User: The target is a DUF5675 domain-containing protein from Cytophagales, possibly just one domain of it, and the binder is a nanobody.

Target sequence: MELALIRTKYPDGTNGEFRYESNLICYAIELPWLLNRRNVSCIPDGRYRLLSRYSPKHKLHLCVTDVPGRSSILLHPANNAKRELLGCIAPVLELTGPGQGRQSRLANEILKSLVLPVIHSEEVWLTISSTPSQILNEQKK

Starting nanobody: QVQLQESGGGLVQAGGSLRLSCAASGNTEKIFIMGWYRQAPGKEREFVAAIFRNGNSAYADSVKGRFTISRDNAKNTVYLQMNSLKPEDTAVYYCASLALKYWGQGTQVTVSS

The predicted pose of the binder on its target:
Amino acid sequence: MELALIRTKYPDGTNGEFRYESNLICYAIELPWLLNRRNVSCIPDGRYRLLSRYSPKHKLHLCVTDVPGRSSILLHPANNAKRELLGCIAPVLELTGPGQGRQSRLANEILKSLVLPVIHSEEVWLTISSTPSQILNEQKK
Amino acid sequence: QVQLQESGGGLVQAGGSLRLSCAASGNTEKIFIMGWYRQAPGKEREFVAAIFRNGNSAYADSVKGRFTISRDNAKNTVYLQMNSLKPEDTAVYYCASLALKYWGQGTQVTVSS
């Protein structure tokens, strides 16, 4: 199973789209890109394997593995990246601003319902890529 | 534009069964996920079940093993089969297209003890 996260990095947060076979599943919010610094940056673009993990505290949840210089990168609910995230990715149903969204608990359940049924029988990969900000303002004319 | 119409609500005794339907019309080709929510008086709206276009489904823990969501792609209709109903399942049930934020008007389900 191949998932895509296609995102745009802004100074105050990162906004993206989760897609499967070109279908929009939900949106995503992350911290801004700050050179992969622990606790303050979103993770680098790349292709990462997803695994499931169980903990008594979090129950079944999804992990992004083998992230350079990072550990415990999860997919978990949050509606405000700067307030609630330390490098994890939060699915959301609606984007409301840079690194901000709504209904993250529901979006996370939807994403898990797509992935968890197959994660023990096949490999699940997440390809994270970034599009240029529109504020590239095409050479600052 | 997408329009959602629920049907199949009603009064049923505890332990009984009921089948809800949600017919979608309009630009339905962009709907990948459809779902059911419920709201009891004085409570917040809660998730019940969702189904993807590919047939995968998700359930709230409170309904797993009792409720089954299904779809008929030819009719653009989603069904919620509710078995072993309990009084705590009493609510207004809403059909929704999650990514597009379309909601139906709701259908009342009342489970008598």
């Amino acid at each position: 199973m191949e998932l895509a996260l296609i995102r745009t990095k802004y100074p105050d947060g990162t906004n993206g789209e989760f897609r499967y076979e070109s279908n929009l599943i939900c949106y995503a919010i992350e911290l801004p890109w700050l050179l992969n610094r622990r606790n303050v940056s979103c993770i680098p673009d790349g292709r990462y394997r997803l695994l499931s993990r169980y903990s008594p505290k979090h129950k079944l949840h999804l992990c992004v593995t083998d992230v350079p210089g990072r550990s415990s990168i999860l997919l978990h609910p949050a509606n405000n990246a700067k307030r609630e995230l330390l490098g994890c990715i939060a699915p959301v149903l609606e984007l409301t601003g840079p690194g901000q969204g709504r209904q993250s608990r529901l979006a996370n359940e939807i994403l898990k319902s797509l992935v968890l049924p197959v994660i023990h029988s096949e490999e699940v990969w997440l390809t994270i890529s970034s599009t240029p900000s529109q504020i590239l303002n095409e050479q600052k004319k | 534009q997408v329009q959602l119409q629920e049907s199949g609500g009603g009064l049923v005794q505890a332990g009984g069964s009921l089948r809800l339907s949600c017919a979608a019309s309009g630009n339905t080709e962009k709907i990948f996920i459809m779902g059911w929510y419920r709201q009891a008086p004085g409570k917040e709206r809660e998730f019940v079940a969702a189904i993807f276009r590919n047939g995968n489904s998700a359930y709230a823990d409170s309904v797993k093993g009792r409720f089954t969501i299904s779809r008929d792609n030819a009719k653009n209709t989603v069904y919620l089969q509710m078995n072993s109903l309990k009084p705590e399942d009493t609510a207004v049930y809403y059909c929704a297209s999650l990514a597009l934020k379309y909601w139906g008007q709701g259908t009342q389900v009342t489970v008598s003890s």

How does the starting design sit?

Expert: All structures and binding outcomes here are computed predictions, not measurements. Numbering runs sequentially along each chain, without an antibody scheme.

The nanobody spans a strand region and a helix of the target. On the strand side, its CDR1 residue Phe32 lies against target Asn23 and Ile25, its Ile33 also meets Ile25, and its CDR2 residue Arg53 hydrogen-bonds to Asn23. Along the helix, its framework residues Tyr37 and Phe47 rest on target Leu106. From CDR2, Phe52 covers target Ile110, Ser113 and Leu114, and Ala58 touches Ser113. This design is the initial baseline, the one each variant is built on and compared with until something outperforms it.

User: What does p.Phe32Lys do to the binder, replacing the ring that lies against target Asn23 and Ile25?

Expert: It is predicted to impair binding. The variant has no reliable pose, so its contacts are unknown. A flexible, charged lysine is probably a poor cover for the hydrophobic target Ile25.

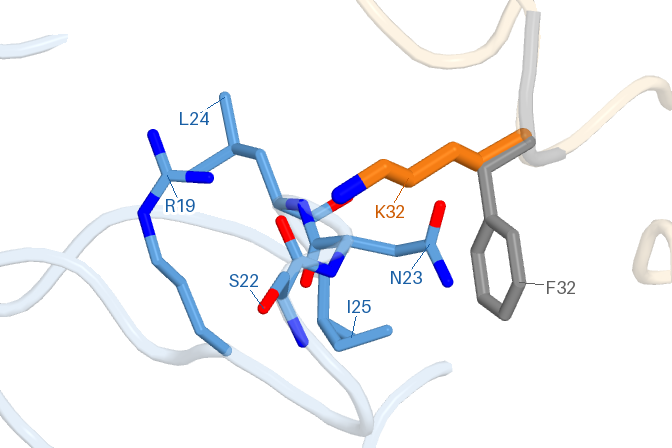
p.Phe32Lys overlaid on the baseline pose, with the old side chain gray, the new one orange and target residues, including Asn23 and Ile25, blue. In every panel, a dashed line is a polar contact in that particular model; a bond that most other predictions lack is treated as absent in the text.

User: Binder Phe52 rests on target Ile110, Ser113 and Leu114. What about p.Phe52Trp?

Expert: The modelled interaction gets weaker, and no dependable placement emerges. Tryptophan is still aromatic, but its larger ring system may not fit against the helix in this design.

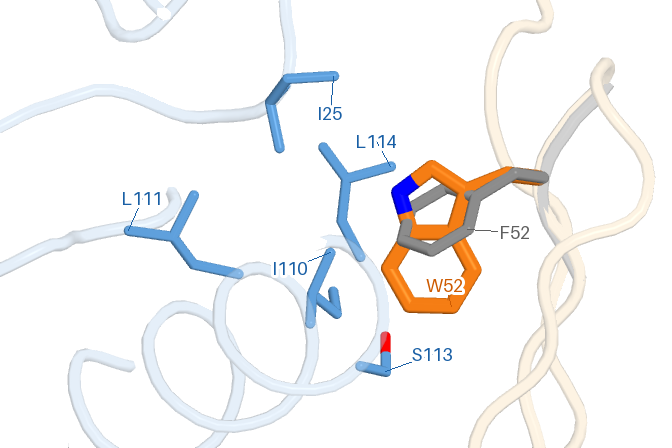
p.Phe52Trp overlaid on the baseline pose near target Ile110, Ser113 and Leu114.

User: And p.Phe32Leu, which puts another hydrophobic residue at the contact with target Asn23 and Ile25?

Expert: This variant is a poorer predicted binder, with an uncertain pose. Hydrophobicity alone seems insufficient, perhaps because leucine lacks the ring's broad, flat face.

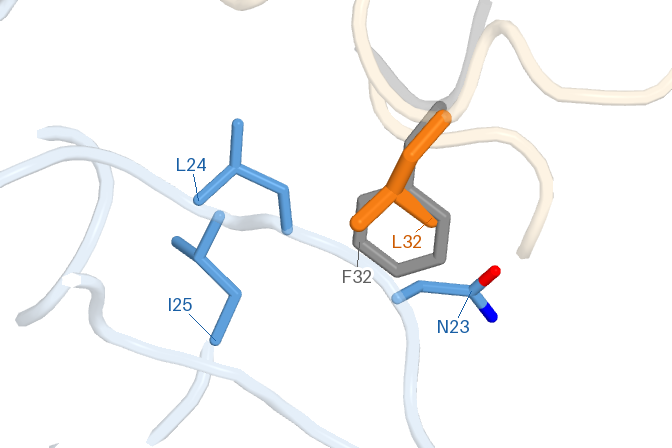
p.Phe32Leu beside target Asn23, Leu24 and Ile25.

User: How does p.Phe52Asn fare, with a small amide replacing the ring over target Ile110, Ser113 and Leu114?

Expert: It is predicted to be deleterious, and the complex cannot be placed with confidence. This baseline may depend on the ring for much of its nonpolar contact with the helix.

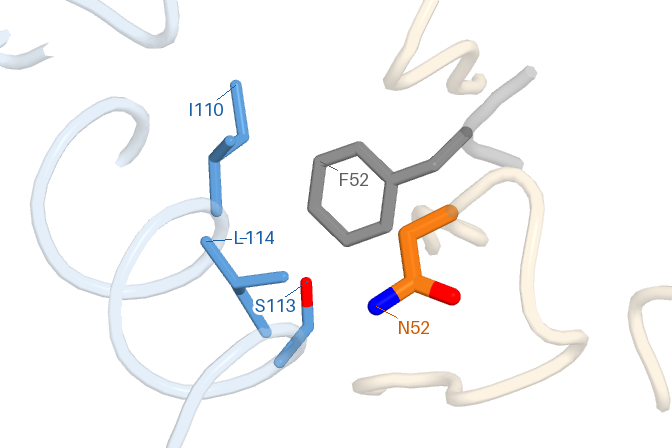
p.Phe52Asn beside target Ile110, Ser113 and Leu114.

User: Binder Asn56, in CDR2, has no consistent contact with the target. What happens with p.Asn56Asp?

Expert: The substitution is predicted to be harmful and leaves no trustworthy pose. The starting contacts do not explain this. Aspartate adds a negative charge and removes a hydrogen-bond donor, and either could matter near the interface.

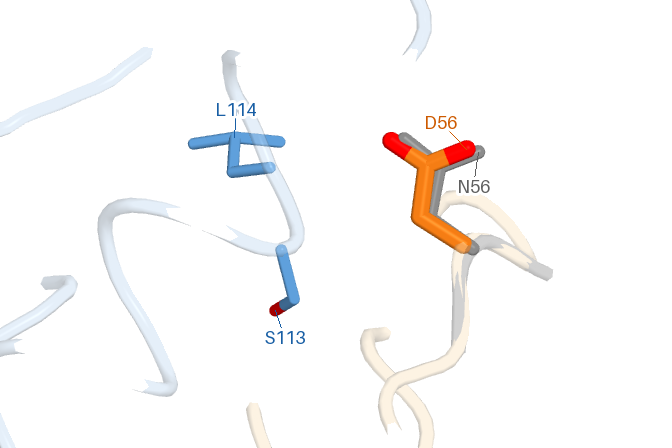
p.Asn56Asp overlaid on the baseline pose near target Ser113 and Leu114.

User: What about p.Phe52Tyr, adding a hydroxyl to the ring that contacts target Ile110, Ser113 and Leu114?

Expert: It is predicted to impair binding, with no convincing arrangement of the two proteins. The hydroxyl may crowd the site or become buried without a partner.

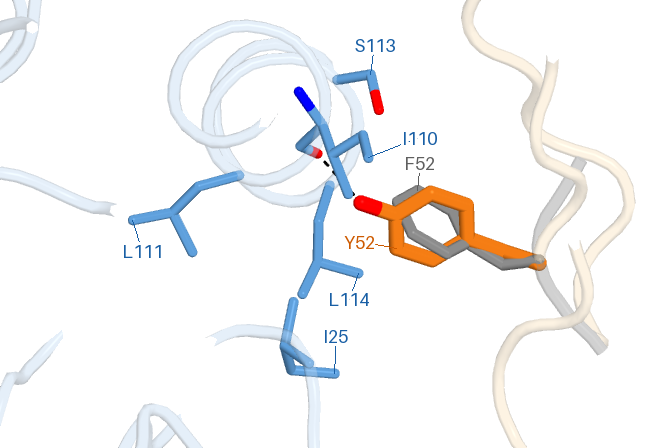
p.Phe52Tyr among target Ile25, Ile110, Ser113 and Leu114.

User: Binder Ser57, also in CDR2, only grazes target Ser113. What does p.Ser57Thr do?

Expert: It is predicted to be neutral, so the baseline stays. Threonine brushes Ser113 just as lightly, suggesting that its extra methyl group finds little to engage.

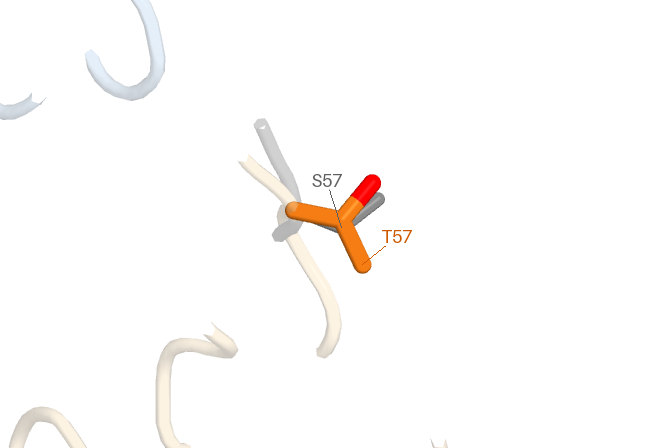
p.Ser57Thr, with no target residue near enough to be drawn.

User: And p.Phe32Ala, trimming the side chain on target Asn23 and Ile25 to a methyl group?

Expert: The modelled interaction weakens, and the pose is unresolved. Alanine is probably too short to cover the strand surface beneath the ring.

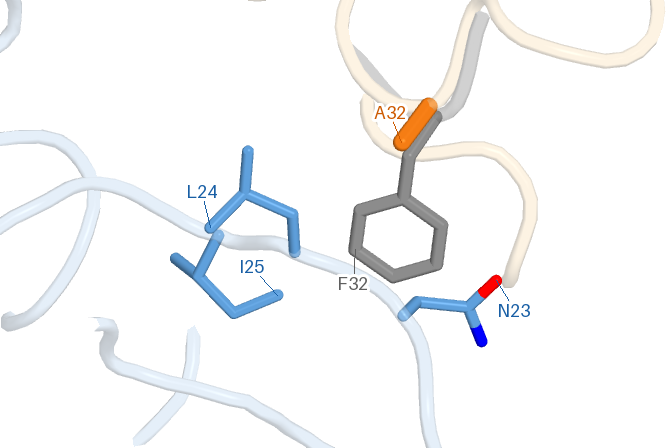
p.Phe32Ala overlaid on the baseline pose near target Asn23, Leu24 and Ile25.

User: How about p.Phe32Ile at that same contact with target Asn23 and Ile25?

Expert: The result is a poorer predicted binder whose contacts cannot be read reliably. Isoleucine branches close to the backbone and, like leucine, probably cannot reproduce the ring's shape.

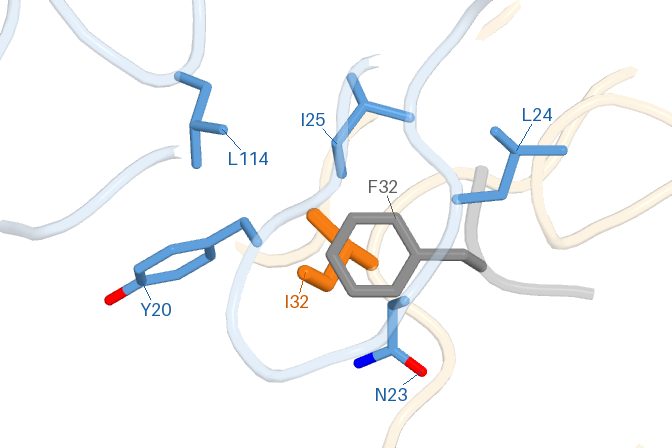
p.Phe32Ile near target Tyr20, Asn23, Ile25 and Leu114.

User: What does p.Phe32Trp do, with a larger aromatic replacing the one on target Asn23 and Ile25?

Expert: It is predicted to be deleterious, and no pose is well supported. Aromatic character alone does not appear to suffice either, as the indole may be too bulky here.

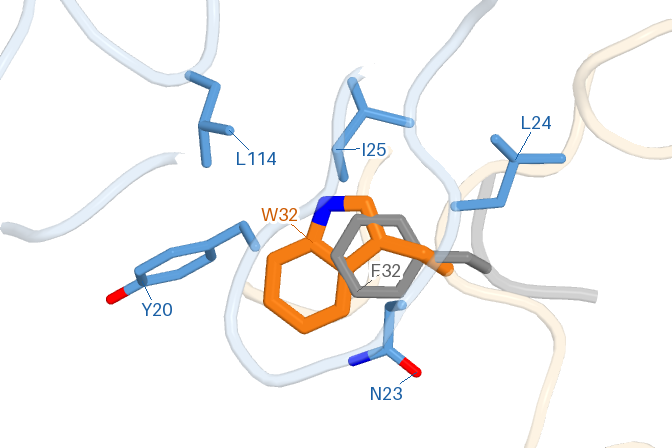
p.Phe32Trp near target Tyr20, Asn23, Ile25 and Leu114.

User: And p.Phe32Pro, again replacing the ring that meets target Asn23 and Ile25?

Expert: Proline is predicted to be harmful, leaving the binder's placement in doubt. It has little reach and restricts the backbone, so it could both lose contact and distort CDR1.

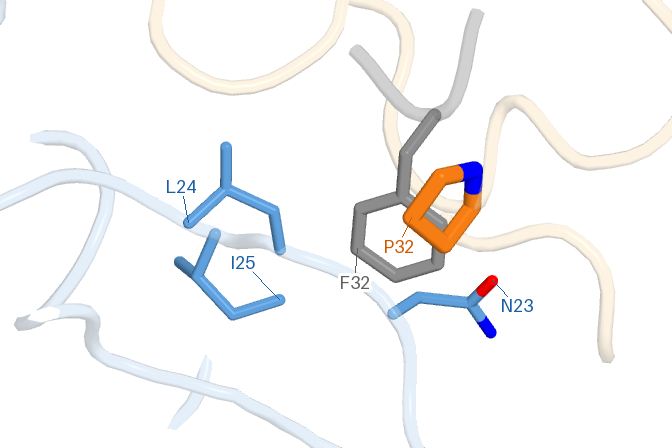
p.Phe32Pro beside target Asn23, Leu24 and Ile25.

User: Next door, binder Ile33 presses against target Ile25. What is the effect of p.Ile33Ser?

Expert: The modelled interaction gets weaker, without a dependable pose. A small, polar serine presumably gives up the hydrophobic contact between the isoleucines.

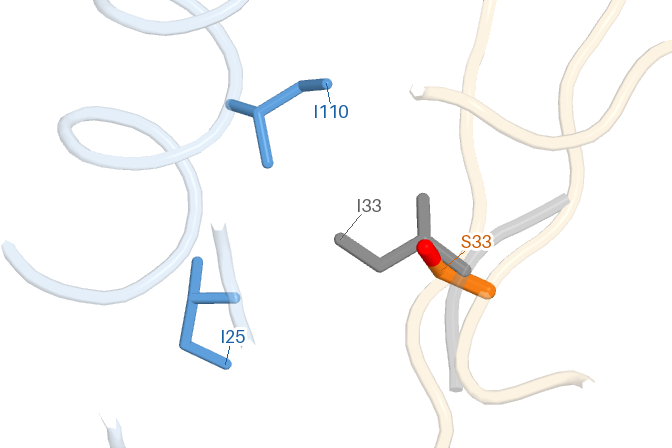
p.Ile33Ser overlaid on the baseline pose near target Ile25 and Ile110.

User: What about p.Phe52Ser, where the ring covers target Ile110, Ser113 and Leu114?

Expert: It is predicted to impair binding, and the docking is uncertain. Serine likely leaves that part of the helix uncovered, with too little elsewhere in this baseline to compensate.

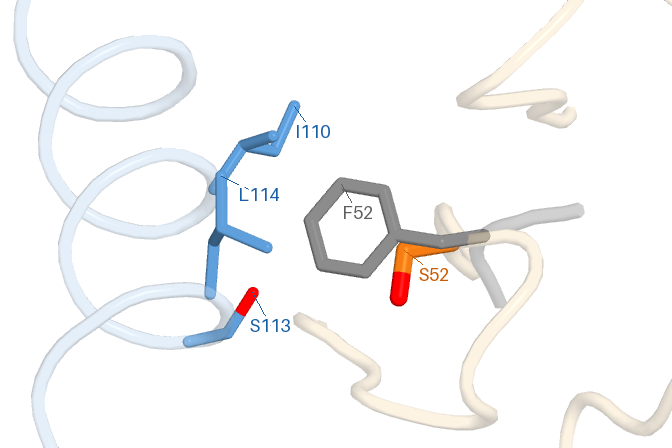
p.Phe52Ser beside target Ile110, Ser113 and Leu114.

User: And p.Phe52Val, offering a compact hydrophobic residue to the same Ile110, Ser113 and Leu114?

Expert: That variant is a poorer predicted binder and yields no credible pose. Valine may be too short to replace the ring's contacts in this setting.

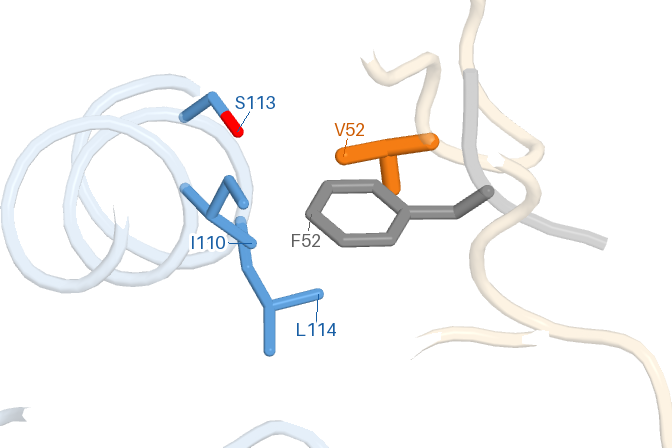
p.Phe52Val beside target Ile110, Ser113 and Leu114.

User: How does p.Phe32Gln fare, with an uncharged polar residue replacing the ring on target Asn23 and Ile25?

Expert: It is predicted to be deleterious, with no settled pose. Glutamine could in principle hydrogen-bond to Asn23, but probably offers Ile25 too little nonpolar surface. The starting design remains the baseline.

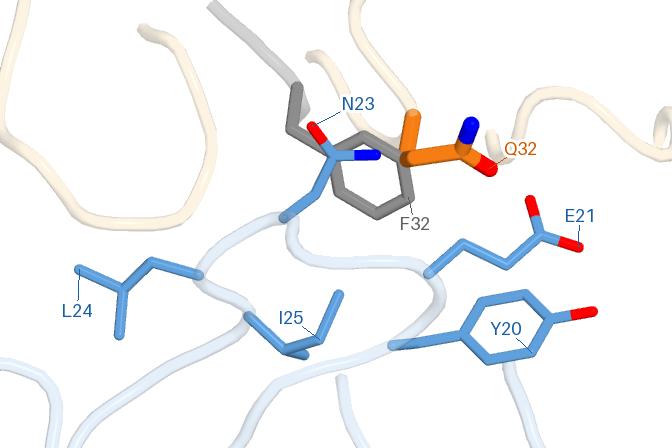
p.Phe32Gln near target Tyr20, Asn23, Leu24 and Ile25.

User: Binder Ala58 touches target Ser113. What does p.Ala58Val do?

Expert: The modelled interaction gets much stronger, and this variant becomes the baseline. Val58 now sits against target Ile110 instead of Ser113. Elsewhere, binder Asn56 gains a hydrogen bond to the backbone of Ser113, while binder Phe52 loses its contact with that serine.

Valine's extra methyl groups probably reach a hydrophobic surface that alanine cannot. The accompanying changes suggest that CDR2 also settles differently along the helix.

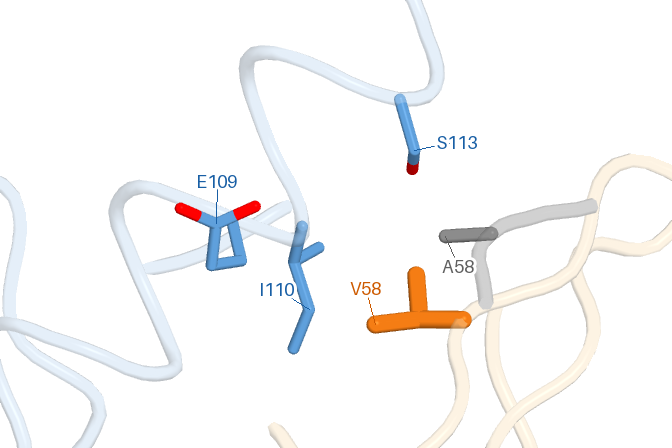
p.Ala58Val beside target Glu109, Ile110 and Ser113.

User: With Val58 in place, binder Phe52 contacts target Ile110 and Leu114. What does p.Phe52Asn do on this baseline?

Expert: Here it is predicted to improve binding, so it is carried forward with Val58. Asn52 itself only skims target Ser113 and Leu114, and the gains come from other binder residues. Phe32 reaches target Leu114, Val58 adds contact with target Glu109, and Asn56 rests against Ser113, though it loses the backbone hydrogen bond.

The same substitution is predicted to be harmful alongside Ala58, so its effect depends on position 58. A plausible reading is that once valine holds Ile110, the ring at 52 becomes dispensable, and removing it lets neighboring residues close in on the helix.

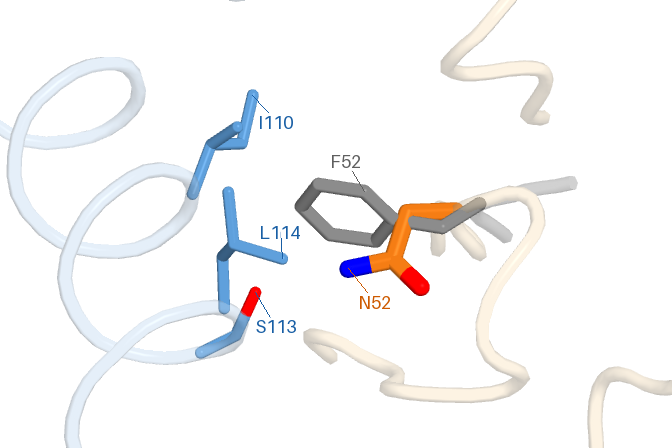
p.Phe52Asn in the Val58 design, beside target Ile110, Ser113 and Leu114.

User: Which design is best overall?

Expert: The one carrying p.Phe52Asn + p.Ala58Val. It is a far better predicted binder than the starting design, and its interface is modelled with confidence.

Final nanobody: QVQLQESGGGLVQAGGSLRLSCAASGNTEKIFIMGWYRQAPGKEREFVAAINRNGNSVYADSVKGRFTISRDNAKNTVYLQMNSLKPEDTAVYYCASLALKYWGQGTQVTVSS

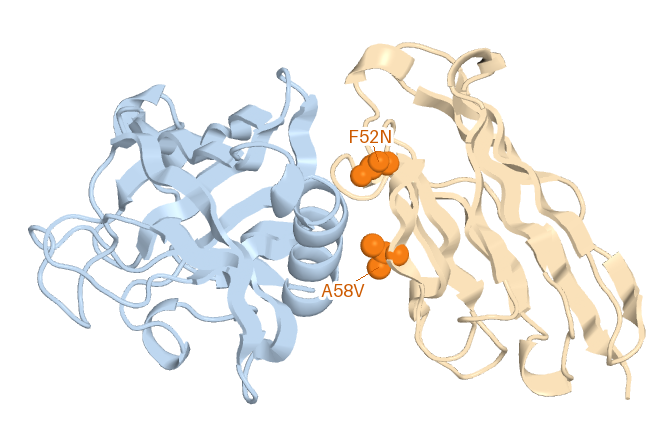
The whole final complex, with the target pale blue, the binder pale orange and the side chains from p.Phe52Asn + p.Ala58Val as orange spheres.

User: So what does this target want from a binder?

Expert: The predictions favor hydrophobic coverage of target Ile25, Ile110 and Leu114, spanning strand and helix. Binder position 32 does best with phenylalanine, which in the final model meets target Tyr20, Asn23, Ile25 and Leu114. Isoleucine at binder position 33 bridges Ile25 and Ile110, and a compact, branched valine at 58 fits against Glu109 and Ile110. Position 52 depends on its surroundings: phenylalanine is preferred among the residues tried with Ala58, but the smaller asparagine is preferred with Val58.

Around this core, binder Arg53 hydrogen-bonds to target Asn23, and binder Asn56 rests on Ser113. In the framework, Tyr37 hydrogen-bonds to target Gln103 and Phe47 covers target Leu106. From CDR3, Ala99 touches target Leu24 and Lys101 forms a salt bridge with target Glu94. Of these binder positions, only 56 is varied, so the others' importance is inferred from the model alone. Position 57 accepts serine or threonine.

On the starting design, the predictions argue against smaller, aliphatic, polar, charged or bulkier replacements for binder Phe32, and against serine at 33, aspartate at 56 and larger rings at 52. They favor shrinking position 52 to asparagine only with valine at 58 to cover the helix.